Reshaping a minibinder against a Hyphomicrobium monooxygenase family protein

The target is an antibiotic biosynthesis monooxygenase family protein from Hyphomicrobium. Its binding site combines helices, strands and a loop, offering both nonpolar side chains and backbone groups available for hydrogen bonding.

Target sequence: MSNDPIVVTLRLTPTDANAFQAFLAEILPDTRKAKGCRFCKTYVGRDNAGDFLLLQEWDSPADQQAYMAWRESTGVLQKFLGHLAKPADVSIWTLDPA

Starting binder, 77 residues: MSEKEKEKERLKKELLEAAAEAQRLKKEKGKIDKAAVKKAYSAYEKYFYYVKANPDLKVSIFFGQSINTGEVYKVPV

Co-folded model of the target and the binder:
Amino acid sequence: MSNDPIVVTLRLTPTDANAFQAFLAEILPDTRKAKGCRFCKTYVGRDNAGDFLLLQEWDSPADQQAYMAWRESTGVLQKFLGHLAKPADVSIWTLDPA
Amino acid sequence: MSEKEKEKERLKKELLEAAAEAQRLKKEKGKIDKAAVKKAYSAYEKYFYYVKANPDLKVSIFFGQSINTGEVYKVPV
């Protein structure tokens, strides 16, 4: 249960969509290399180019937490904050075994 | 601690308390309490906009919140 894979969704509204896309292109390769990251995909709103969805899957909550600790140590979170016009909407999902 | 940092910590505490109350009510009722989730989200907005307006503050944890459950998470990048 606590070690099951998780999906993380982030709905993001940047102040400048092009600058944010460039920022994500800069940092997300390292996300994809992190231990336990299965994928990280970026989607833009079909009807709103200023609306982003990041979809991630991690082997475990512990792996995702270790990744976040590393990002905290690098100062990237403050740069990420600077790109957002609104607070991030974050949801965490587990597989329904039905 | 600076006055800005004291205010940041106060807003963070209010956010964490409101998020915990929303989770407590969800457990007690067996369903999401929409008013408690809205209150927690309002506290999250206050924290977010305060830290964004004060870029000299060190932000080592950036919170995200699920609008469906009211849970507060670290925001991955």
């Amino acid at each position: 249960m606590s070690n099951d894979p998780i999906v993380v969704t982030l709905r993001l509204t940047p102040t400048d969509a092009n600058a944010f896309q460039a920022f994500l292109a800069e940092i997300l390769p390292d996300t994809r290399k992190a231990k336990g990251c299965r994928f990280c995909k970026t989607y833009v709103g079909r009807d709103n180019a200023g609306d982003f969805l990041l979809l991630q899957e991690w082997d475990s909550p512990a792996d995702q937490q270790a990744y976040m600790a590393w990002r905290e140590s690098t100062g990237v979170l403050q740069k990420f904050l600077g790109h957002l016009a609104k607070p991030a909407d974050v949801s965490i999902w587990t597989l329904d075994p039905a | 601690m600076s006055e800005k940092e004291k205010e940041k910590e106060r807003l963070k505490k209010e956010l964490l308390e409101a998020a915990a109350e929303a989770q407590r009510l969800k457990k007690e009722k067996g369903k999401i309490d929409k008013a408690a989730v809205k209150k927690a989200y309002s506290a999250y907005e206050k924290y977010f906009y305060y830290v964004k307006a004060n870029p000299d503050l060190k932000v080592s944890i950036f919170f995200g919140q699920s609008i469906n459950t009211g849970e507060v998470y670290k925001v991955p990048v």

All structures and changes in binding here are computed, not measured. Each trial alters the incumbent, the best design so far, and is judged against it. Changed residues belong to the binder, and the residues they touch belong to the target.

1. Phe48Tyr + Pro55Val. Phe48, in the binder's second helix, rests against target Leu81, Leu84, Ala85, Lys86 and Pro87, while loop residue Pro55 grazes Gln78. The predicted effect on affinity is strongly detrimental. No reliable pose emerges. A hydroxyl may suit this largely nonpolar patch poorly, or the loop may need proline's rigidity.

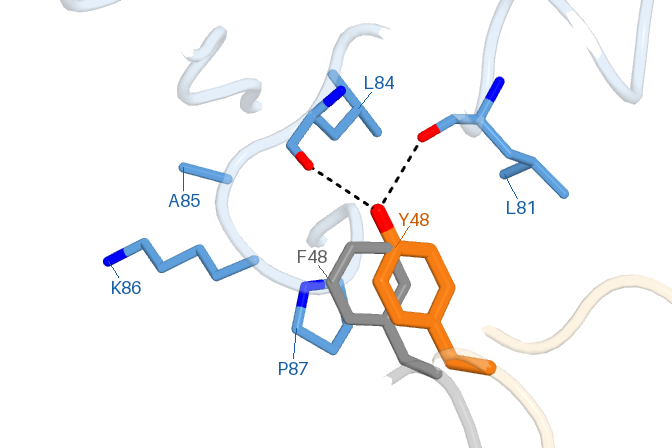
Phe48Tyr beside target Leu81 and Leu84 through Pro87, with the old side chain gray, the new one orange and target residues blue. Each close-up shows one of several predicted models, with close polar atoms joined by dashes; the description keeps to bonds found in a majority of the models.

2. Glu45Phe + Ile61Tyr. Helix residue Glu45 brushes target Pro87, and loop residue Ile61 brushes Glu72. The pair leaves the binder's modelled hold looser than the incumbent's. The binder cannot be placed with confidence, so contacts offer no explanation, and the starting design stays.

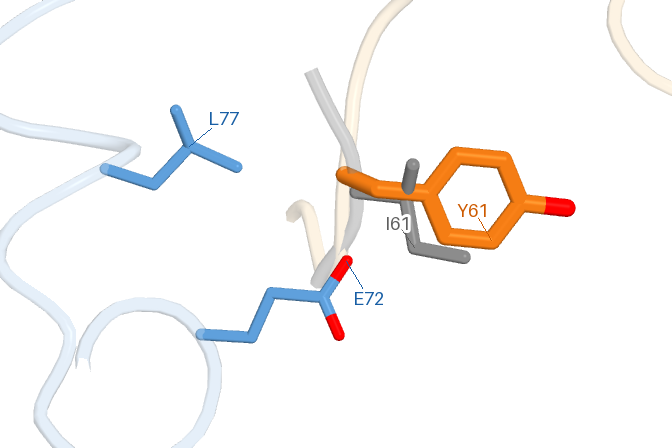
Ile61Tyr with target Glu72 and Leu77.

3. Ile61Val + Pro76Ala. Ile61 only skims target Glu72, and Pro76, in the binder's tail, lies against Val8, Leu10 and Met68. These changes likely make a tighter binder, and both carry forward. Val61 settles against Glu72. Ala76 meets Tyr67, Met68 and Arg71, and its backbone hydrogen-bonds to Gln56. Binder Val59 also gains contact with Gln78 and Leu81. Replacing proline frees a backbone NH and may let the tail reseat, though neither change is tested alone.

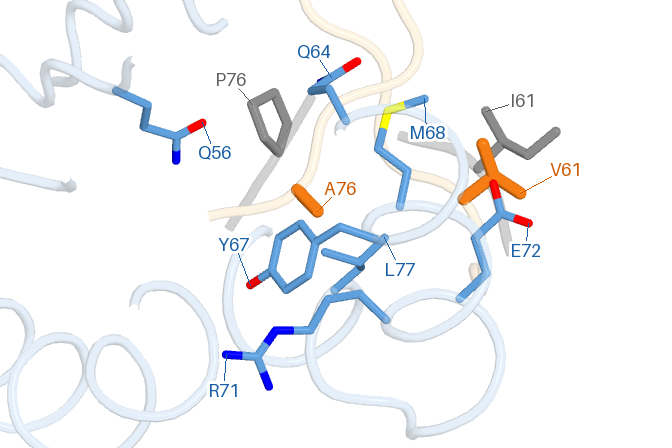
Pro76Ala and Ile61Val among target Gln56, Gln64, Tyr67, Met68, Arg71, Glu72 and Leu77.

4. Gln65Arg. Gln65, in the binder's first strand, pairs backbone to backbone with target Ala88 and Val90. The expected effect on affinity is detrimental. Arg65 keeps the pairing, but binder Phe48 loses Ala85, Val61 loses Glu72, and Ile67 loses its hydrogen bond to Asp89. The new side chain may shift the surrounding fit.

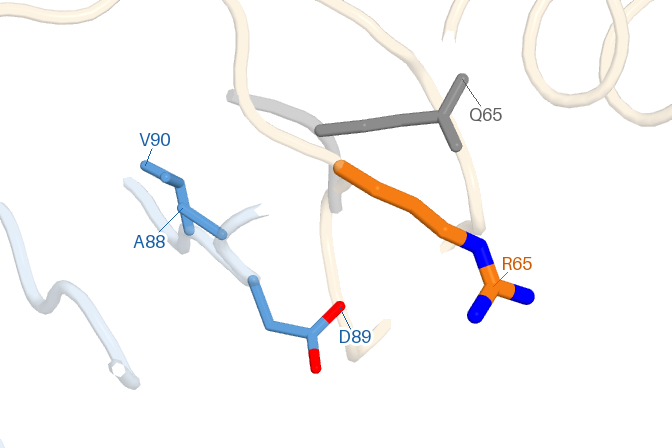
Gln65Arg with target Ala88, Asp89 and Val90.

5. Phe48His. The phenyl ring covers target Leu81 and the loop from Leu84 to Pro87. Histidine leaves the predicted grip looser. It retains these contacts except Ala85, while binder Val59 loses its hydrogen bond to Gln78. A smaller, more polar ring probably covers this greasy surface less well.

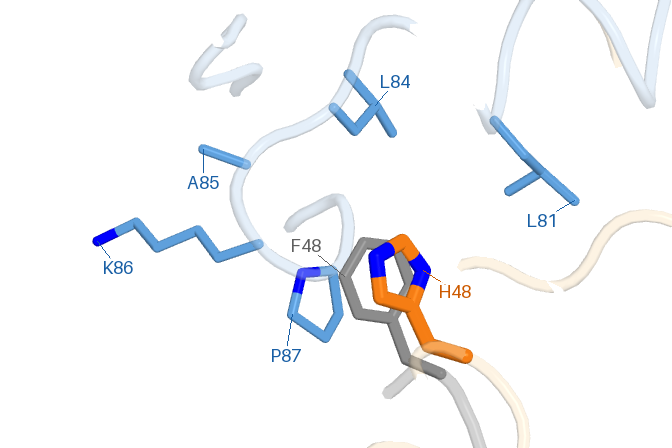
Phe48His against target Leu81 and Leu84 through Pro87.

6. Lys74Arg + Val75Ile. Lys74, in the binder's second strand, leans on target Met68, and neighboring Val75 touches Leu10 and Val90. Together they likely make a looser binder. Arg74 trades Met68 for a salt bridge with Glu72, and Ile75 keeps valine's partners. Binder Tyr44 and Ile67 lose hydrogen bonds, and Val61 loses Glu72. Extra bulk at 75 may displace the binder, but the changes are not separated here.

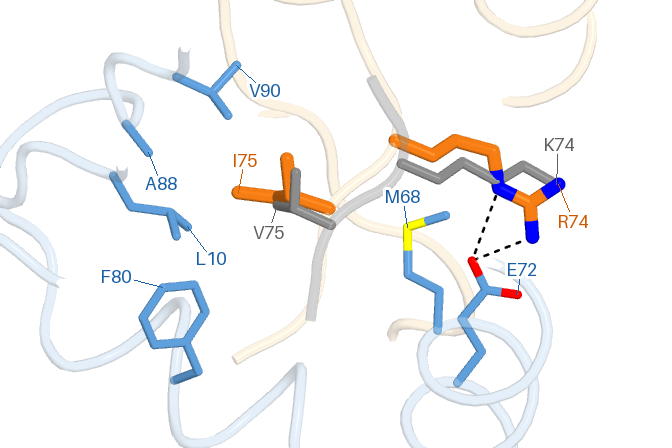
Val75Ile and Lys74Arg with target Leu10, Met68, Glu72, Phe80, Ala88 and Val90.

7. Phe48Val. Phe48 spans the target patch running from Leu81 to Pro87. The computed effect on affinity is severely detrimental, and no dependable pose is found. Valine is nonpolar but short. Taken with histidine and tyrosine, it suggests that this position needs both reach and a wholly nonpolar side chain.

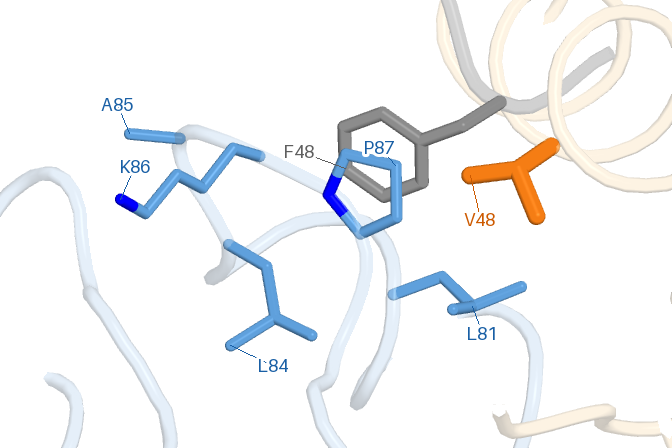
Phe48Val beside target Leu81 and Leu84 through Pro87.

8. Tyr44Lys + Gln65Met. Helix residue Tyr44 lies on target Pro87 and hydrogen-bonds to the Ala88 backbone, while Gln65 pairs with Ala88 and Val90. The modelled hold becomes looser. Lys44 keeps both interactions, but Met65 only grazes its partners. Binder Leu57 and Val59 lose hydrogen bonds to Gln78, though Val51 gains one. The lost strand pairing is a plausible cause.

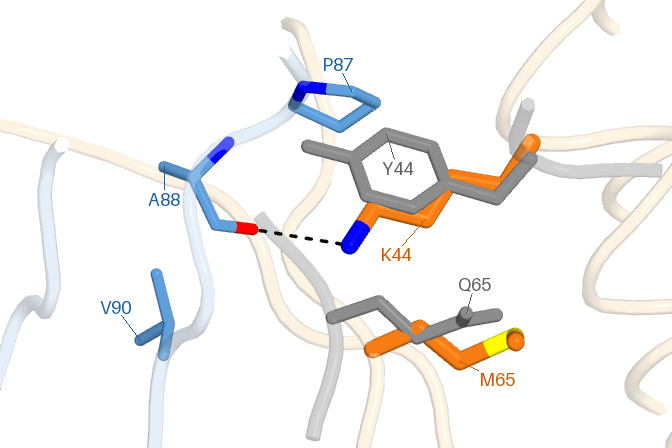
Tyr44Lys and Gln65Met with target Pro87, Ala88 and Val90.

9. Tyr49Ile + Val51Ala. In the second helix, Tyr49 touches target Pro87 and Val51 touches Leu81. The pair likely yields a weaker binder. Ile49 makes no lasting contact, Ala51 scarcely reaches Leu81, and binder Ser66 loses its backbone pairing with Val90. Both side chains shrink, probably leaving the helix less snugly seated.

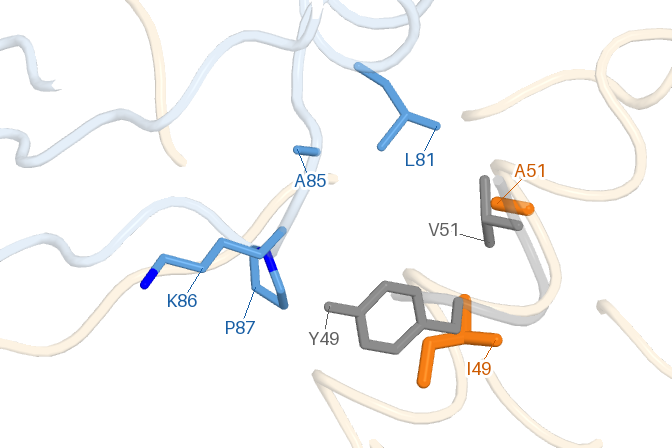
Tyr49Ile and Val51Ala with target Leu81, Ala85, Lys86 and Pro87.

10. Ser42Glu + Ser66Asp. Helix residue Ser42 has no consistent target partner, and strand residue Ser66 pairs with the Val90 backbone. The predicted effect on affinity is strongly beneficial, and this design becomes the incumbent. Asp66 keeps the pairing and adds a hydrogen bond to Ser91, despite sitting near the similarly negative Asp89. That bond may explain the gain, although Glu42, still without a steady partner, could help indirectly.

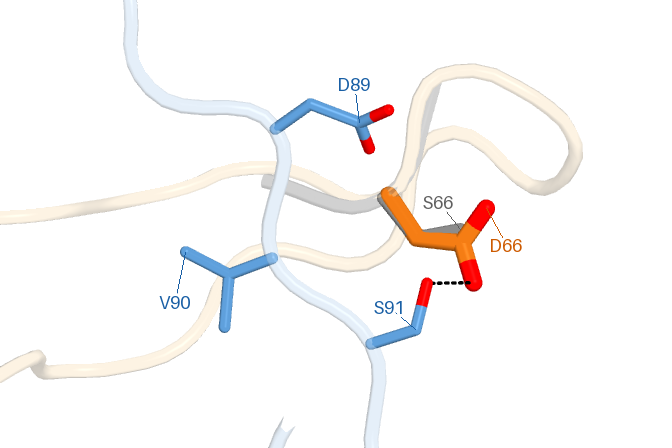
Ser66Asp with target Asp89, Val90 and Ser91.

11. Glu45Arg + Gln65Glu. Glu45 lightly touches target Pro87, and Gln65 bonds to the backbone of Ala88 and Val90. These changes leave the expected hold much looser. Arg45 remains peripheral, Glu65 pairs only with Val90, and binder Val77 loses its hydrogen bond to Gln56. Another negative charge near binder Asp66 and target Asp89 may strain the pairing.

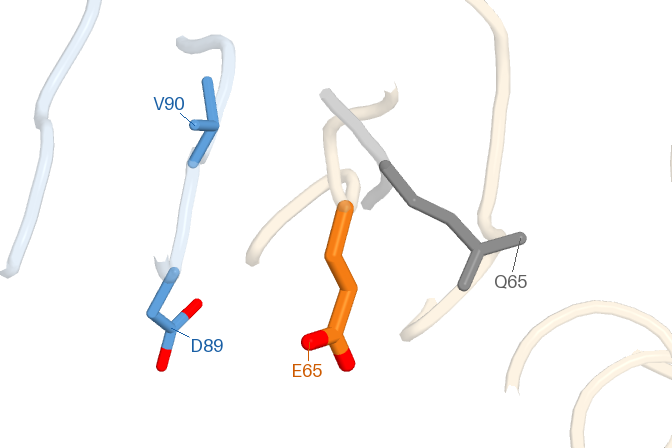
Gln65Glu with target Asp89 and Val90, the old binder laid onto the new pose.

12. Tyr73Phe + Lys74Arg. In the second strand, Tyr73 rests on target Val90 and Ile92, and Lys74 on Met68. The result is likely a far looser binder. Phe73 keeps both partners, while Arg74 exchanges Met68 for a salt bridge to Glu72. These modest contact differences do not explain so large a drop.

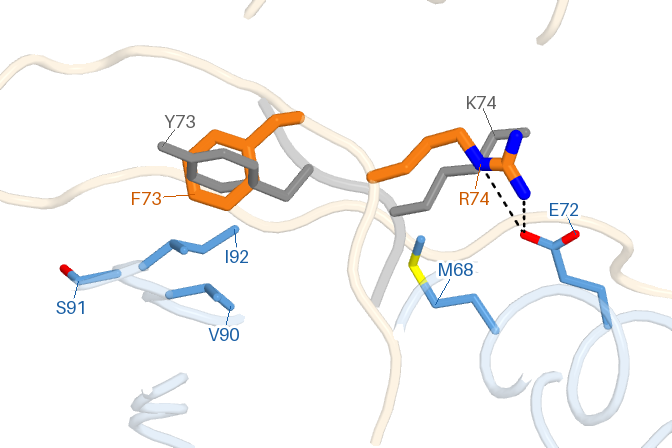
Tyr73Phe and Lys74Arg with target Met68, Glu72, Val90, Ser91 and Ile92.

13. Lys52Tyr + Gln65Ile. Helix residue Lys52 touches target Leu81 and hydrogen-bonds to the backbone of Leu81, Gly82 and Leu84. Gln65 pairs with Ala88 and Val90. The modelled effect on affinity is strongly detrimental. Ile65 preserves the pairing, but Tyr52 merely lies against Gly82, and binder Tyr44 and Val77 also lose hydrogen bonds. Lysine's ammonium probably suits the carbonyls at this target helix's end better than a ring does.

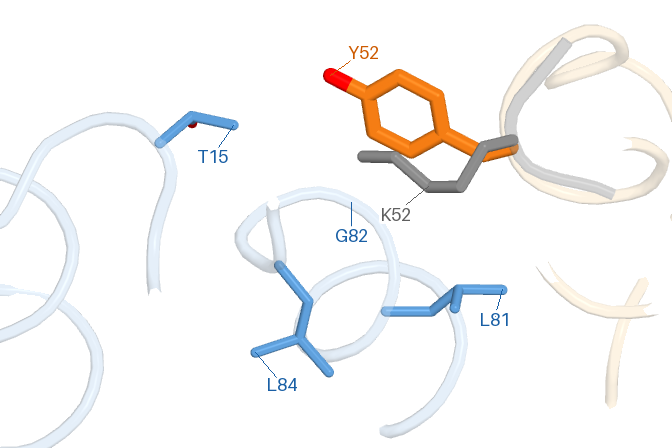
Lys52Tyr with target Thr15, Leu81, Gly82 and Leu84.

14. Lys74Arg. Lys74 contacts target Met68. This change alone leaves the predicted hold tighter, and it carries forward. Arg74 now keeps Met68 while forming the Glu72 salt bridge, plausibly through its longer reach. Binder Ala76 gains Leu77, though Phe48 and Val59 lose Leu81. Trial 12 differs only by Tyr73Phe, which suggests that the tyrosine hydroxyl matters, at least alongside Arg74.

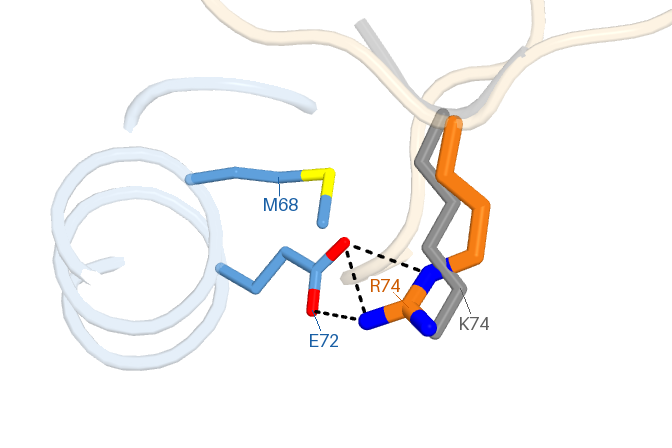
Lys74Arg with target Met68 and Glu72.

15. Ser60Asp + Gln65Arg. Loop residue Ser60 skims target Glu72 and Leu77, and Gln65 pairs with Ala88 and Val90. The combination likely makes a much weaker binder. Arg65 keeps the pairing and adds a salt bridge to Asp89, but binder Tyr44 and Val59 lose hydrogen bonds. Asp60 grazes Glu72 and may be repelled by it. A new salt bridge need not improve the whole interface.

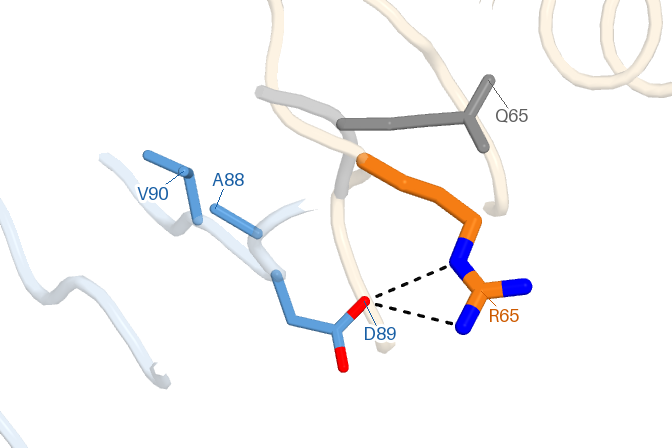
Gln65Arg near target Ala88, Asp89 and Val90.

16. Gln65Arg + Ile67Thr. Gln65 pairs with target Ala88 and Val90, while loop residue Ile67 touches Asp89 and hydrogen-bonds to it through its backbone. The expected effect on affinity is strongly detrimental. Arg65 stays paired, and Thr67 still touches Asp89 but bonds to the Val90 backbone instead. Binder Tyr49 and Val59 lose hydrogen bonds to Ala85 and Gln78. Arginine may again disturb the fit, with threonine's share unknown.

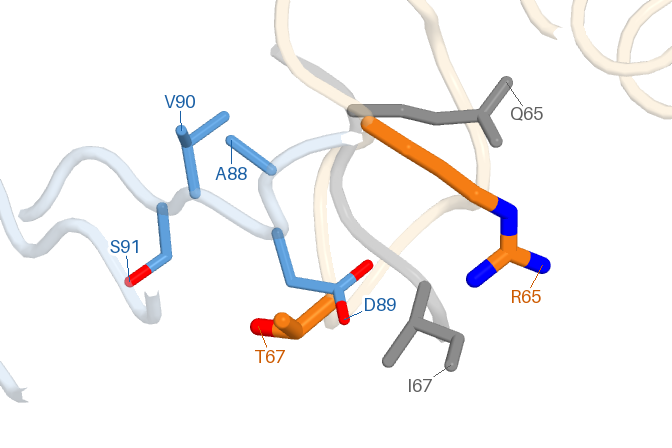
Gln65Arg and Ile67Thr with target Ala88, Asp89, Val90 and Ser91.

The best design comes from trial 14 and carries Ser42Glu + Ile61Val + Ser66Asp + Lys74Arg + Pro76Ala. Its modelled interface is confident, and it is predicted to bind far better than the start.

Final sequence: MSEKEKEKERLKKELLEAAAEAQRLKKEKGKIDKAAVKKAYEAYEKYFYYVKANPDLKVSVFFGQDINTGEVYRVAV

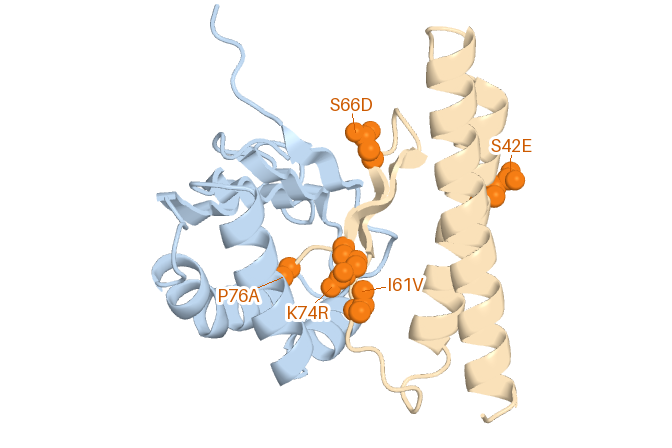
The final complex, with the target pale blue, the binder pale orange and side chains that differ from the start as orange spheres.

The predictions favor a binder that covers the target's Leu81 to Pro87 surface with large nonpolar groups, especially Phe48, flanked by Tyr44, Tyr49 and Val51. Binder Lys52 supplies hydrogen bonds to the target backbone there, while Phe62 nestles among target Leu77, Phe80, Leu81 and Leu84.

Along target Ala88 to Ile92, they favor backbone pairing through binder Gln65 and Asp66, with the latter also bonding to Ser91, and tyrosine at 73. Near target Met68 and Glu72, the preferred design has a long, positive Arg74 and a compact Val61. Its tail holds small Ala76 and nonpolar Val77, both with backbone bonds to target Gln56.

The predictions discourage a smaller or more polar residue at binder position 48 and, less certainly, trimming 49 and 51, replacing Lys52 or removing the Tyr73 hydroxyl. Every design that replaces Gln65 fares worse, even when its backbone pairing survives.